Swapping side chains on a minibinder for an enterochelin esterase domain

The starting design is a 76-residue minibinder that lays a short strand along its target, with helices making contact nearby. The target is an enterochelin esterase domain-containing protein from Enterobacterales. All structures and binding effects here are computational predictions, not measurements.

Target: MVEMLLETGSEAWWQARQRQGIPCIEPLEKGKCRVTFWWRDPAGDERHSAVKRVWLNITGVTDHHQRARPVTLARHPGTDAWHYQLELTDSWRGSYCLIPSTATDDFPPEAFTDDLPSPMALRAGWRKLFPQAQVDPFN

Starting binder: MKSKSGYTKEELEKIFKAHSYIYINKKNYKNYTLSPKDQKILNKLRSLALKTTDEDEADQLLYIIHKFLEKHLEPQ

Co-folded model of the target and the binder:
């Protein structure tokens, strides 16, 4: 069966993602990789799950020391699948955590200012969230 | 303007346990270990993070701890 035809979020689709490895790593040219983080919502789709955000803290990349806007995975509508994708070097050595949240106000508004996020607002939000963090269940 | 002291022991344990480690060129490691030398360094860094009352310093130490682990953890 051609795996690309599987319905996103089906059991077979999840099995295909797990066989590929999560995070999914696809080589690109010139020592780069495309990295895709997946999170399977245990409560199902947005009609059944109270999860509103799945924050992703990649040390040295999406964390507040980079003054980066907070990154959340995006839900594939109507499914239990959440994802985020970025490019990293193929020699990257790092750490990350996932933080599912049912709130819509995890970060103060100053974390999302147009120019440069407030470092105190970013830190406050991440510190509040970290007790809820989980190791990637697929890793 | 500091609204909070450093991390509690409970906070540090949760943060440490919640992180996954990955090398793109190698499979994700399920079990990790540190050399005895590196374990002593980690213990000192964690002790500093627990003792400080300065949130900025605690936050920097936590970042340093994660970067240290990324560099020095070896697969079991």
């Amino acid at each position: 069966m051609v795996e690309m035809l599987l319905e996103t979020g089906s059991e077979a689709w999840w099995q295909a993602r797990q066989r590929q490895g999560i995070p999914c790593i696809e080589p690109l040219e010139k020592g780069k990789c495309r990295v895709t983080f997946w999170w399977r919502d245990p409560a199902g789709d947005e009609r059944h799950s109270a999860v509103k955000r799945v924050w992703l803290n990649i040390t040295g990349v999406t964390d507040h020391h980079q003054r980066a806007r907070p990154v959340t995975l995006a839900r594939h509508p109507g499914t239990d699948a959440w994802h985020y994708q970025l490019e990293l070097t193929d020699s990257w050595r790092g750490s990350y955590c996932l933080i599912p949240s049912t709130a819509t106000d995890d970060f103060p508004p100053e974390a999302f200012t147009d120019d440069l996020p407030s470092p105190m607002a970013l830190r406050a939000g991440w510190r509040k969230l970290f007790p809820q963090a989980q190791v990637d269940p697929f890793n | 303007m500091k609204s909070k002291s450093g991390y509690t022991k409970e906070e540090l344990e949760k943060i440490f346990k919640a992180h996954s480690y990955i090398y793109i060129n190698k499979k994700n490691y399920k079990n990790y270990t540190l050399s005895p030398k590196d374990q002593k360094i980690l213990n000192k860094l964690r002790s500093l993070a627990l003792k400080t009352t300065d949130e900025d310093e605690a936050d920097q130490l936590l970042y340093i701890i994660h970067k240290f682990l990324e560099k020095h953890l070896e697969p079991q």

The binder's S20, I22 and I24 form backbone hydrogen bonds with the target's Y96, G94 and W92. Its first helix lies by target R127, F130 and P131, while its third runs from target R123 past H64 and T59 to S95. Each mutant is compared with the baseline, the best design so far. Swaps always refer to binder residues.

1. What happens with A18W, in the loop before the strand, and Y63K, in the third helix? Predicted binding is reduced. Tryptophan keeps alanine's contacts with target A133, Q134 and V135, but lysine gives up tyrosine's hold on target T59 and H65, and the binder shifts. Either added bulk or the missing ring could be responsible.

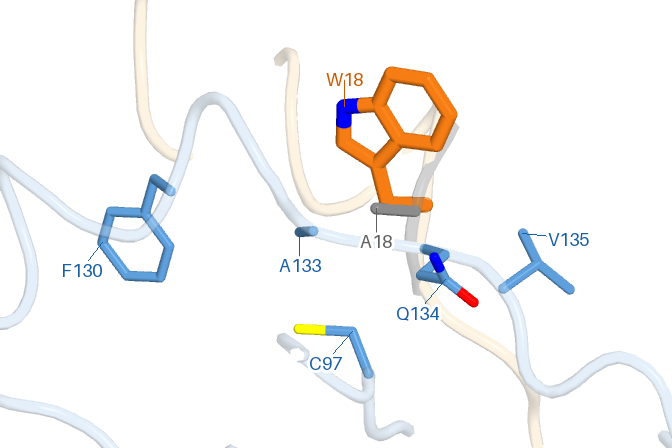
A18W near target A133, Q134 and V135, with the old side chain gray, the new one orange and target residues blue. In every panel, a dashed line is a polar contact in that particular model; the text goes by what most predictions agree on, which may be fewer bonds.

2. How about A18P with Q60R, in the third helix? This mutant is predicted to bind worse. Proline retains the backbone hydrogen bond to target V135, and arginine, like glutamine, only grazes target H65. The contacts leave the drop unexplained.

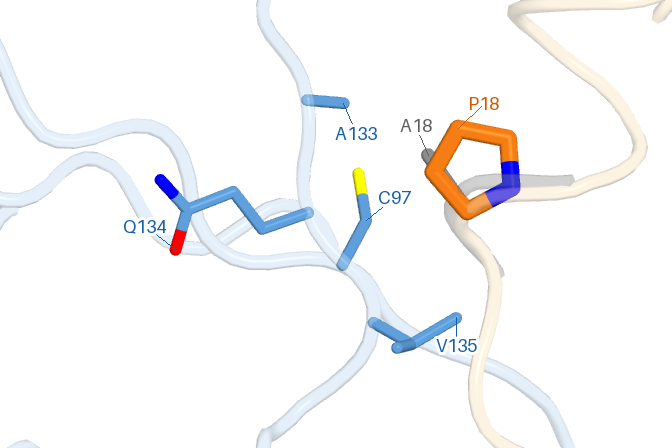
A18P beside target A133, Q134 and V135.

3. What does E70F do, late in the third helix? Predicted binding is far weaker. Glutamate hydrogen-bonds to both the side chain and backbone of target S95, which a phenyl ring cannot do. The mutant has no reliable modelled placement, so losing those bonds is a plausible cause rather than a visible one.

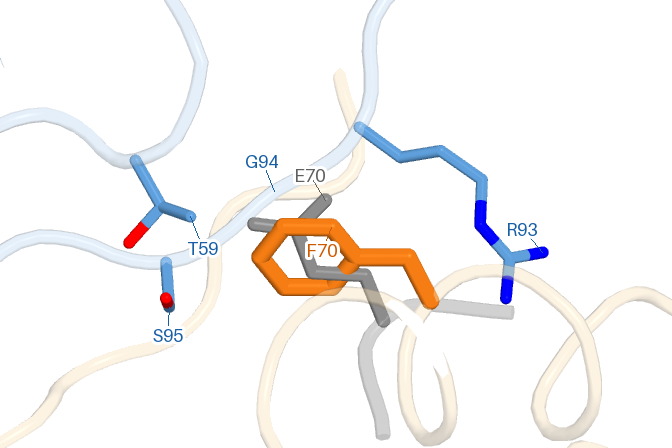
E70F with target T59, R93, G94 and S95.

4. And E70Y together with nearby H72Q? Predicted binding is greatly reduced, again without a trustworthy pose. The original histidine only skims target R93, so suspicion falls on position 70, where tyrosine's hydroxyl is probably a poor substitute for a carboxylate.

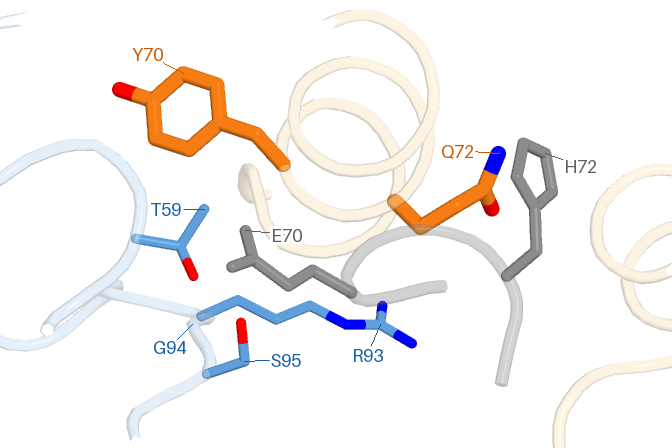
E70Y and H72Q, laid onto the earlier design's pose, near target R93, G94 and S95.

5. What comes of Q60E? Predicted binding is essentially unchanged. Both side chains merely brush target H65, so the new charge has little to engage. A few polar contacts disappear elsewhere, including binder E11's salt bridge to target R127, at no evident cost.

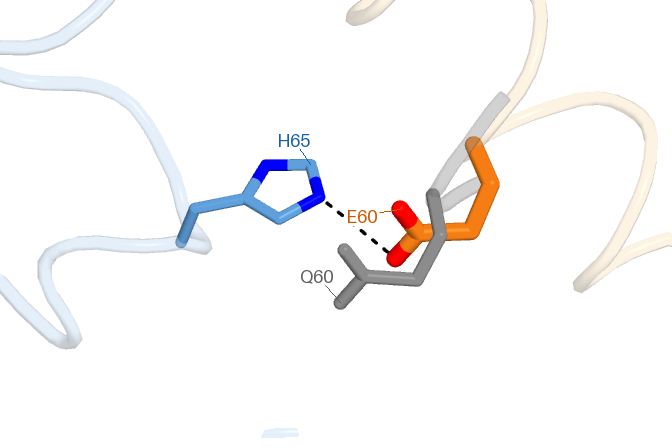
Q60E next to target H65.

6. How does E11N, in the first helix, fare with H72Y? The pair is predicted to bind worse. Asparagine trades the salt bridge to target R127 for contact with target P131, while position 72 stays peripheral. Binder D59 also switches from target H64 to R127. Since mutant 5 lost E11's bridge harmlessly, that loss alone is an unconvincing explanation.

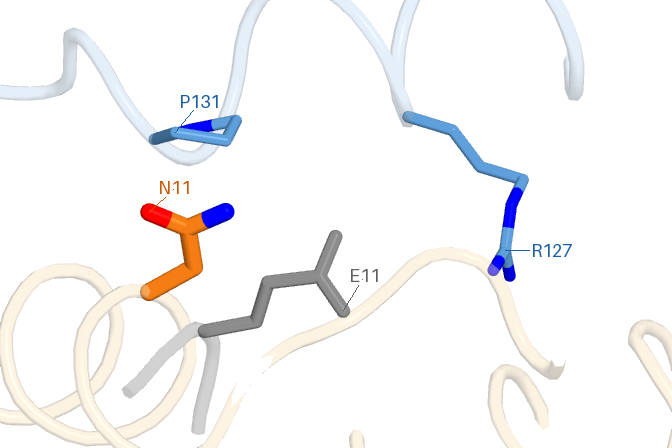
E11N with target R127 and P131.

7. What about G6S, in the opening loop? Predicted binding stays about the same. This position hydrogen-bonds to target R127 through its backbone, and serine does so just as glycine does.

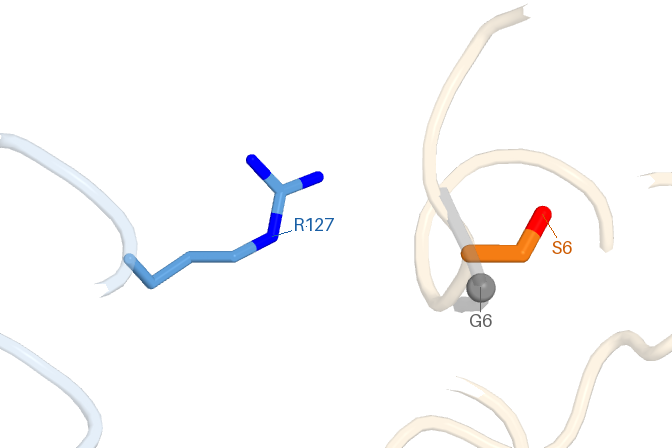
G6S beside target R127.

8. What follows from E70K? The mutant is predicted to bind much worse. Lysine keeps the backbone bond to target R93 and touches R93 and G94, but the hydrogen bonds to target S95 vanish. An amine cannot accept hydrogen bonds as a carboxylate does, and its positive charge may sit badly beside the arginine.

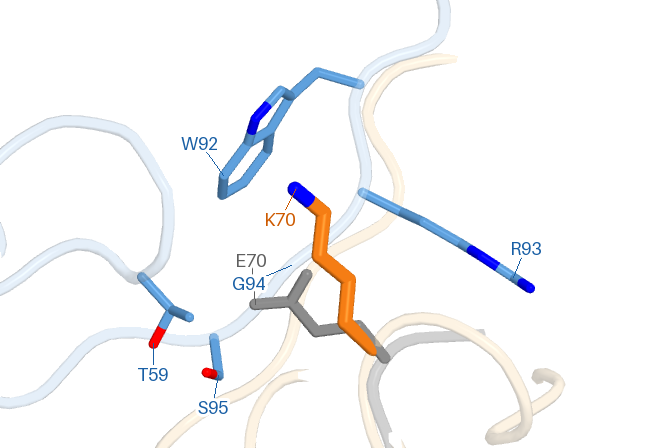
E70K near target R93, G94 and S95.

9. How do the strand swaps Y21E and Y23I play out? Predicted binding falls sharply. Position 21 loses its ring's contact with target S95, though its backbone now bonds to target N139. Isoleucine still touches target R93 but lacks tyrosine's hydrogen bond to it. The swaps arrive together, so neither can be singled out.

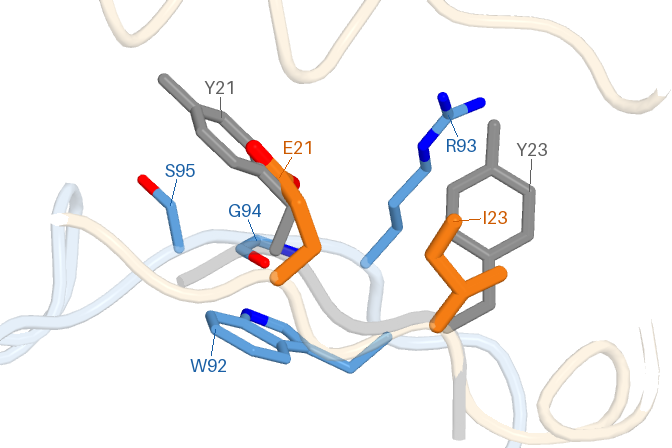
Y21E and Y23I along target W92, R93, G94 and S95.

10. What happens with D56N and E70L, both in the third helix? Predicted binding is much weaker. Neutral asparagine drops the salt bridge to target R123. Leucine rests against target G94 and S95 without any of glutamate's hydrogen bonds. Both losses may count, and the second fits the earlier swaps at 70.

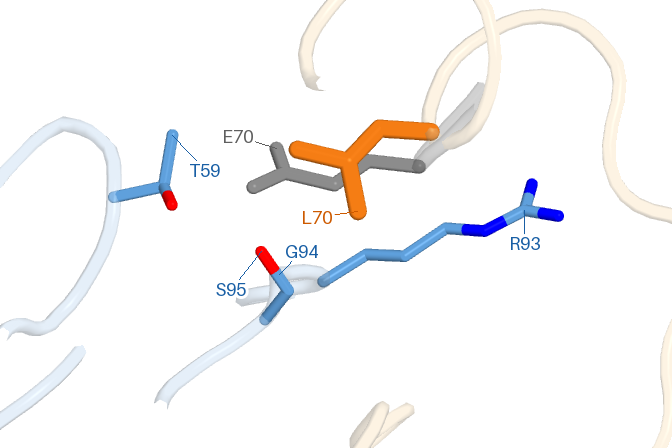
E70L against target G94 and S95.

11. What does E55K do, early in the third helix? Predicted binding holds roughly level. Glutamate's salt bridges to target R123 and R127 give way to a backbone hydrogen bond and side-chain contact with R127. Tolerating a reversed charge suggests those bridges contribute little overall.

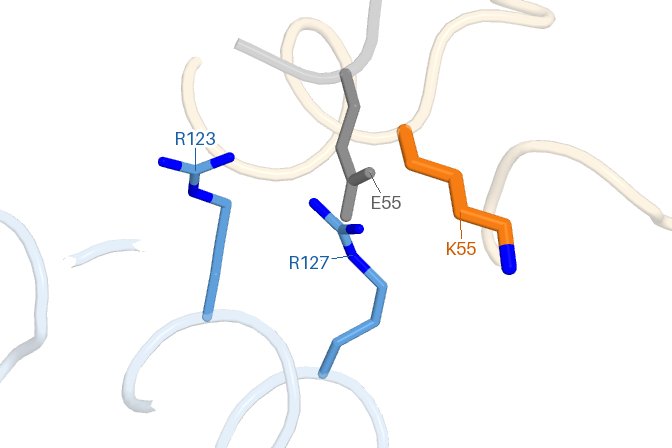
E55K with target R123 and R127.

12. And E55P at the same spot? Predicted binding is improved, and this mutant becomes the baseline. Proline also exchanges the salt bridges for a backbone bond to target R127. Binder D56 now pairs with R127, and binder Y7 and I15 reach target P131, although G6, E11 and D59 each lose a polar contact. Proline often suits the start of a helix and may steady this one, an effect lysine would not offer.

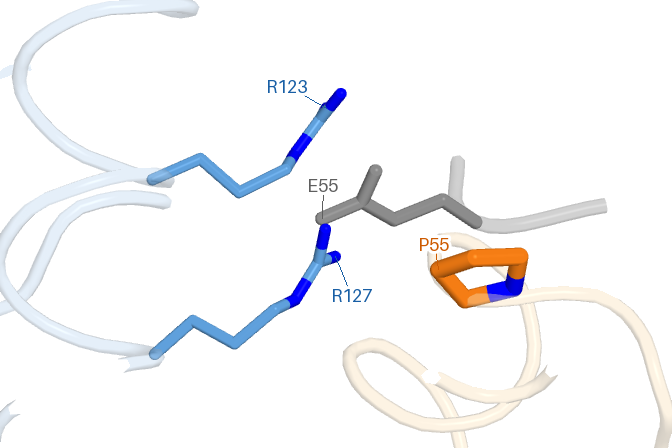
E55P with target R123 and R127.

13. What comes of adding K67Y and E70K to the third helix? Predicted binding is greatly reduced. Tyrosine touches target T59, as the old lysine did. The new lysine at 70 bonds to T59's backbone but abandons target S95. Because E70K alone did similar harm, it is the likely cause.

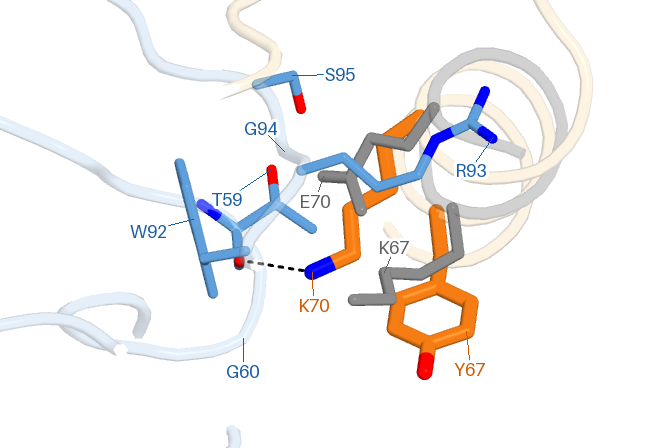
E70K and K67Y near target T59, G94 and S95.

14. How does A18T fare with H66L, in the third helix? Predicted binding is weaker. Threonine preserves alanine's contacts, and leucine sits more firmly on target T59 than histidine did. Elsewhere, binder Y7 and I15 leave target P131 and D56 loses its bridge to target R127, undoing gains that came with proline. Which swap drives this is unclear.

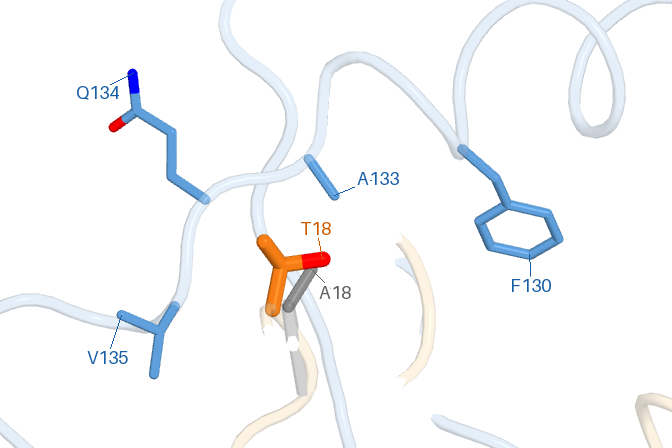
A18T near target F130, A133, Q134 and V135.

15. What about E13K, in the first helix, with H19K, just before the strand? The pair is predicted to bind better, and both swaps enter the baseline. Position 13 has no lasting target contact either way. Lysine 19 keeps histidine's contacts with target S95, Y96 and C97, and its long chain adds hydrogen bonds to target N57 and T59. That makes H19K the likelier contributor, though it is never tested alone.

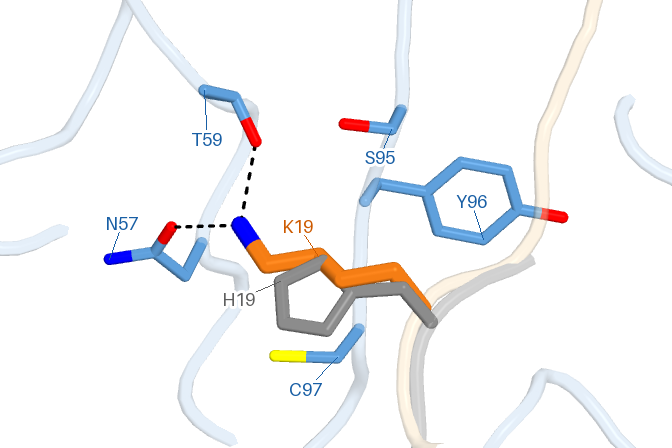
H19K among target N57, T59, S95, Y96 and C97.

16. What happens with Y21F and Y23N in the strand? Predicted binding is about unchanged. Phenylalanine covers target S95 as tyrosine did, and asparagine still touches target R93. Neither hydroxyl seems necessary in this baseline. Set beside mutant 9, this hints that the ring at 21 matters more than the ring at 23.

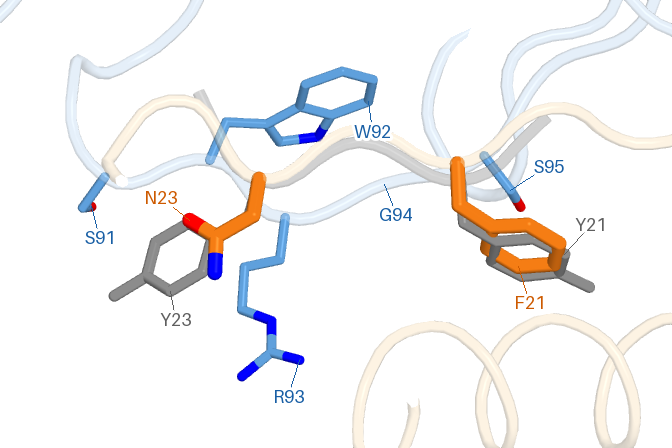
Y21F and Y23N along target R93, G94 and S95.

17. What does K26R do, in the loop after the strand? Predicted binding hardly moves. Neither residue makes a persistent contact with the target, and the positive charge is conserved.

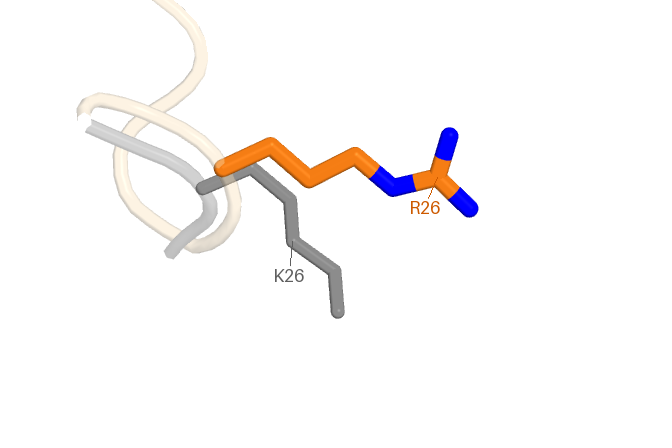
K26R, with no target residue close enough to be drawn.

18. How does Y23N combine with E70D? Predicted binding remains about the same, so the baseline stands. Asparagine again touches target R93. Aspartate, though shorter than glutamate, retains the hydrogen bonds to target S95's side chain and backbone. This supports the inference that the carboxylate is what counts at 70.

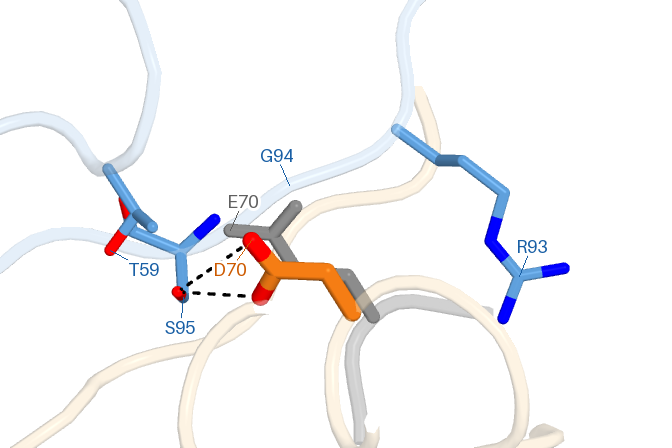
E70D near target R93, G94 and S95.

The best design is mutant 15, carrying E13K, H19K and E55P. It is predicted to bind far better than the start, with a confidently modelled interface.

Final binder: MKSKSGYTKEELKKIFKAKSYIYINKKNYKNYTLSPKDQKILNKLRSLALKTTDPDEADQLLYIIHKFLEKHLEPQ

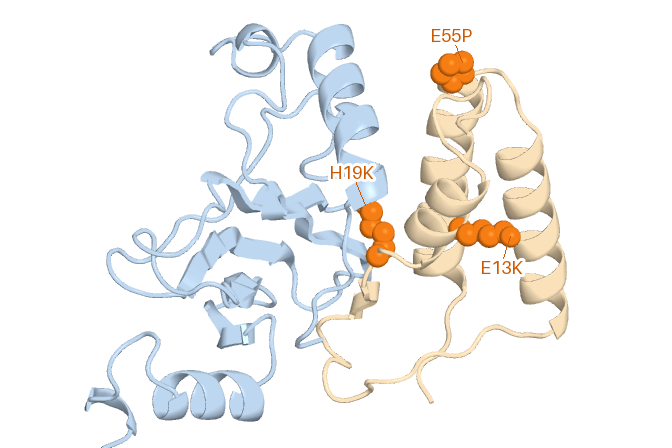
The final complex, with the target pale blue, the binder pale orange and side chains that differ from the start as orange spheres.

So what does this target want? The predictions most clearly favor a carboxylate at binder position 70, glutamate or aspartate, facing target S95. Avoid aromatic residues, leucine and lysine there. They also favor proline at 55 and lysine at 19, reaching target N57 and T59, although that lysine's benefit is seen only alongside E13K.

The strand pairing with target W92, G94 and Y96 forms the modelled core, with binder I22 and I24 supplying hydrophobic contact. Those isoleucines and S20 are never swapped, so their importance rests on the structure alone. The same holds for binder Y7 and I15 against target P131.

An aromatic ring at 21, alanine at 18 and tyrosine at 63 are the cautious choices, since mutants that remove them are predicted to bind worse, always with a second swap present. Positions 6, 23, 26 and 60 tolerate at least some change. Salt bridges to target R123 and R127 come and go without tracking the outcome, so the predictions favor protecting the hydrogen bonds around target S95 first.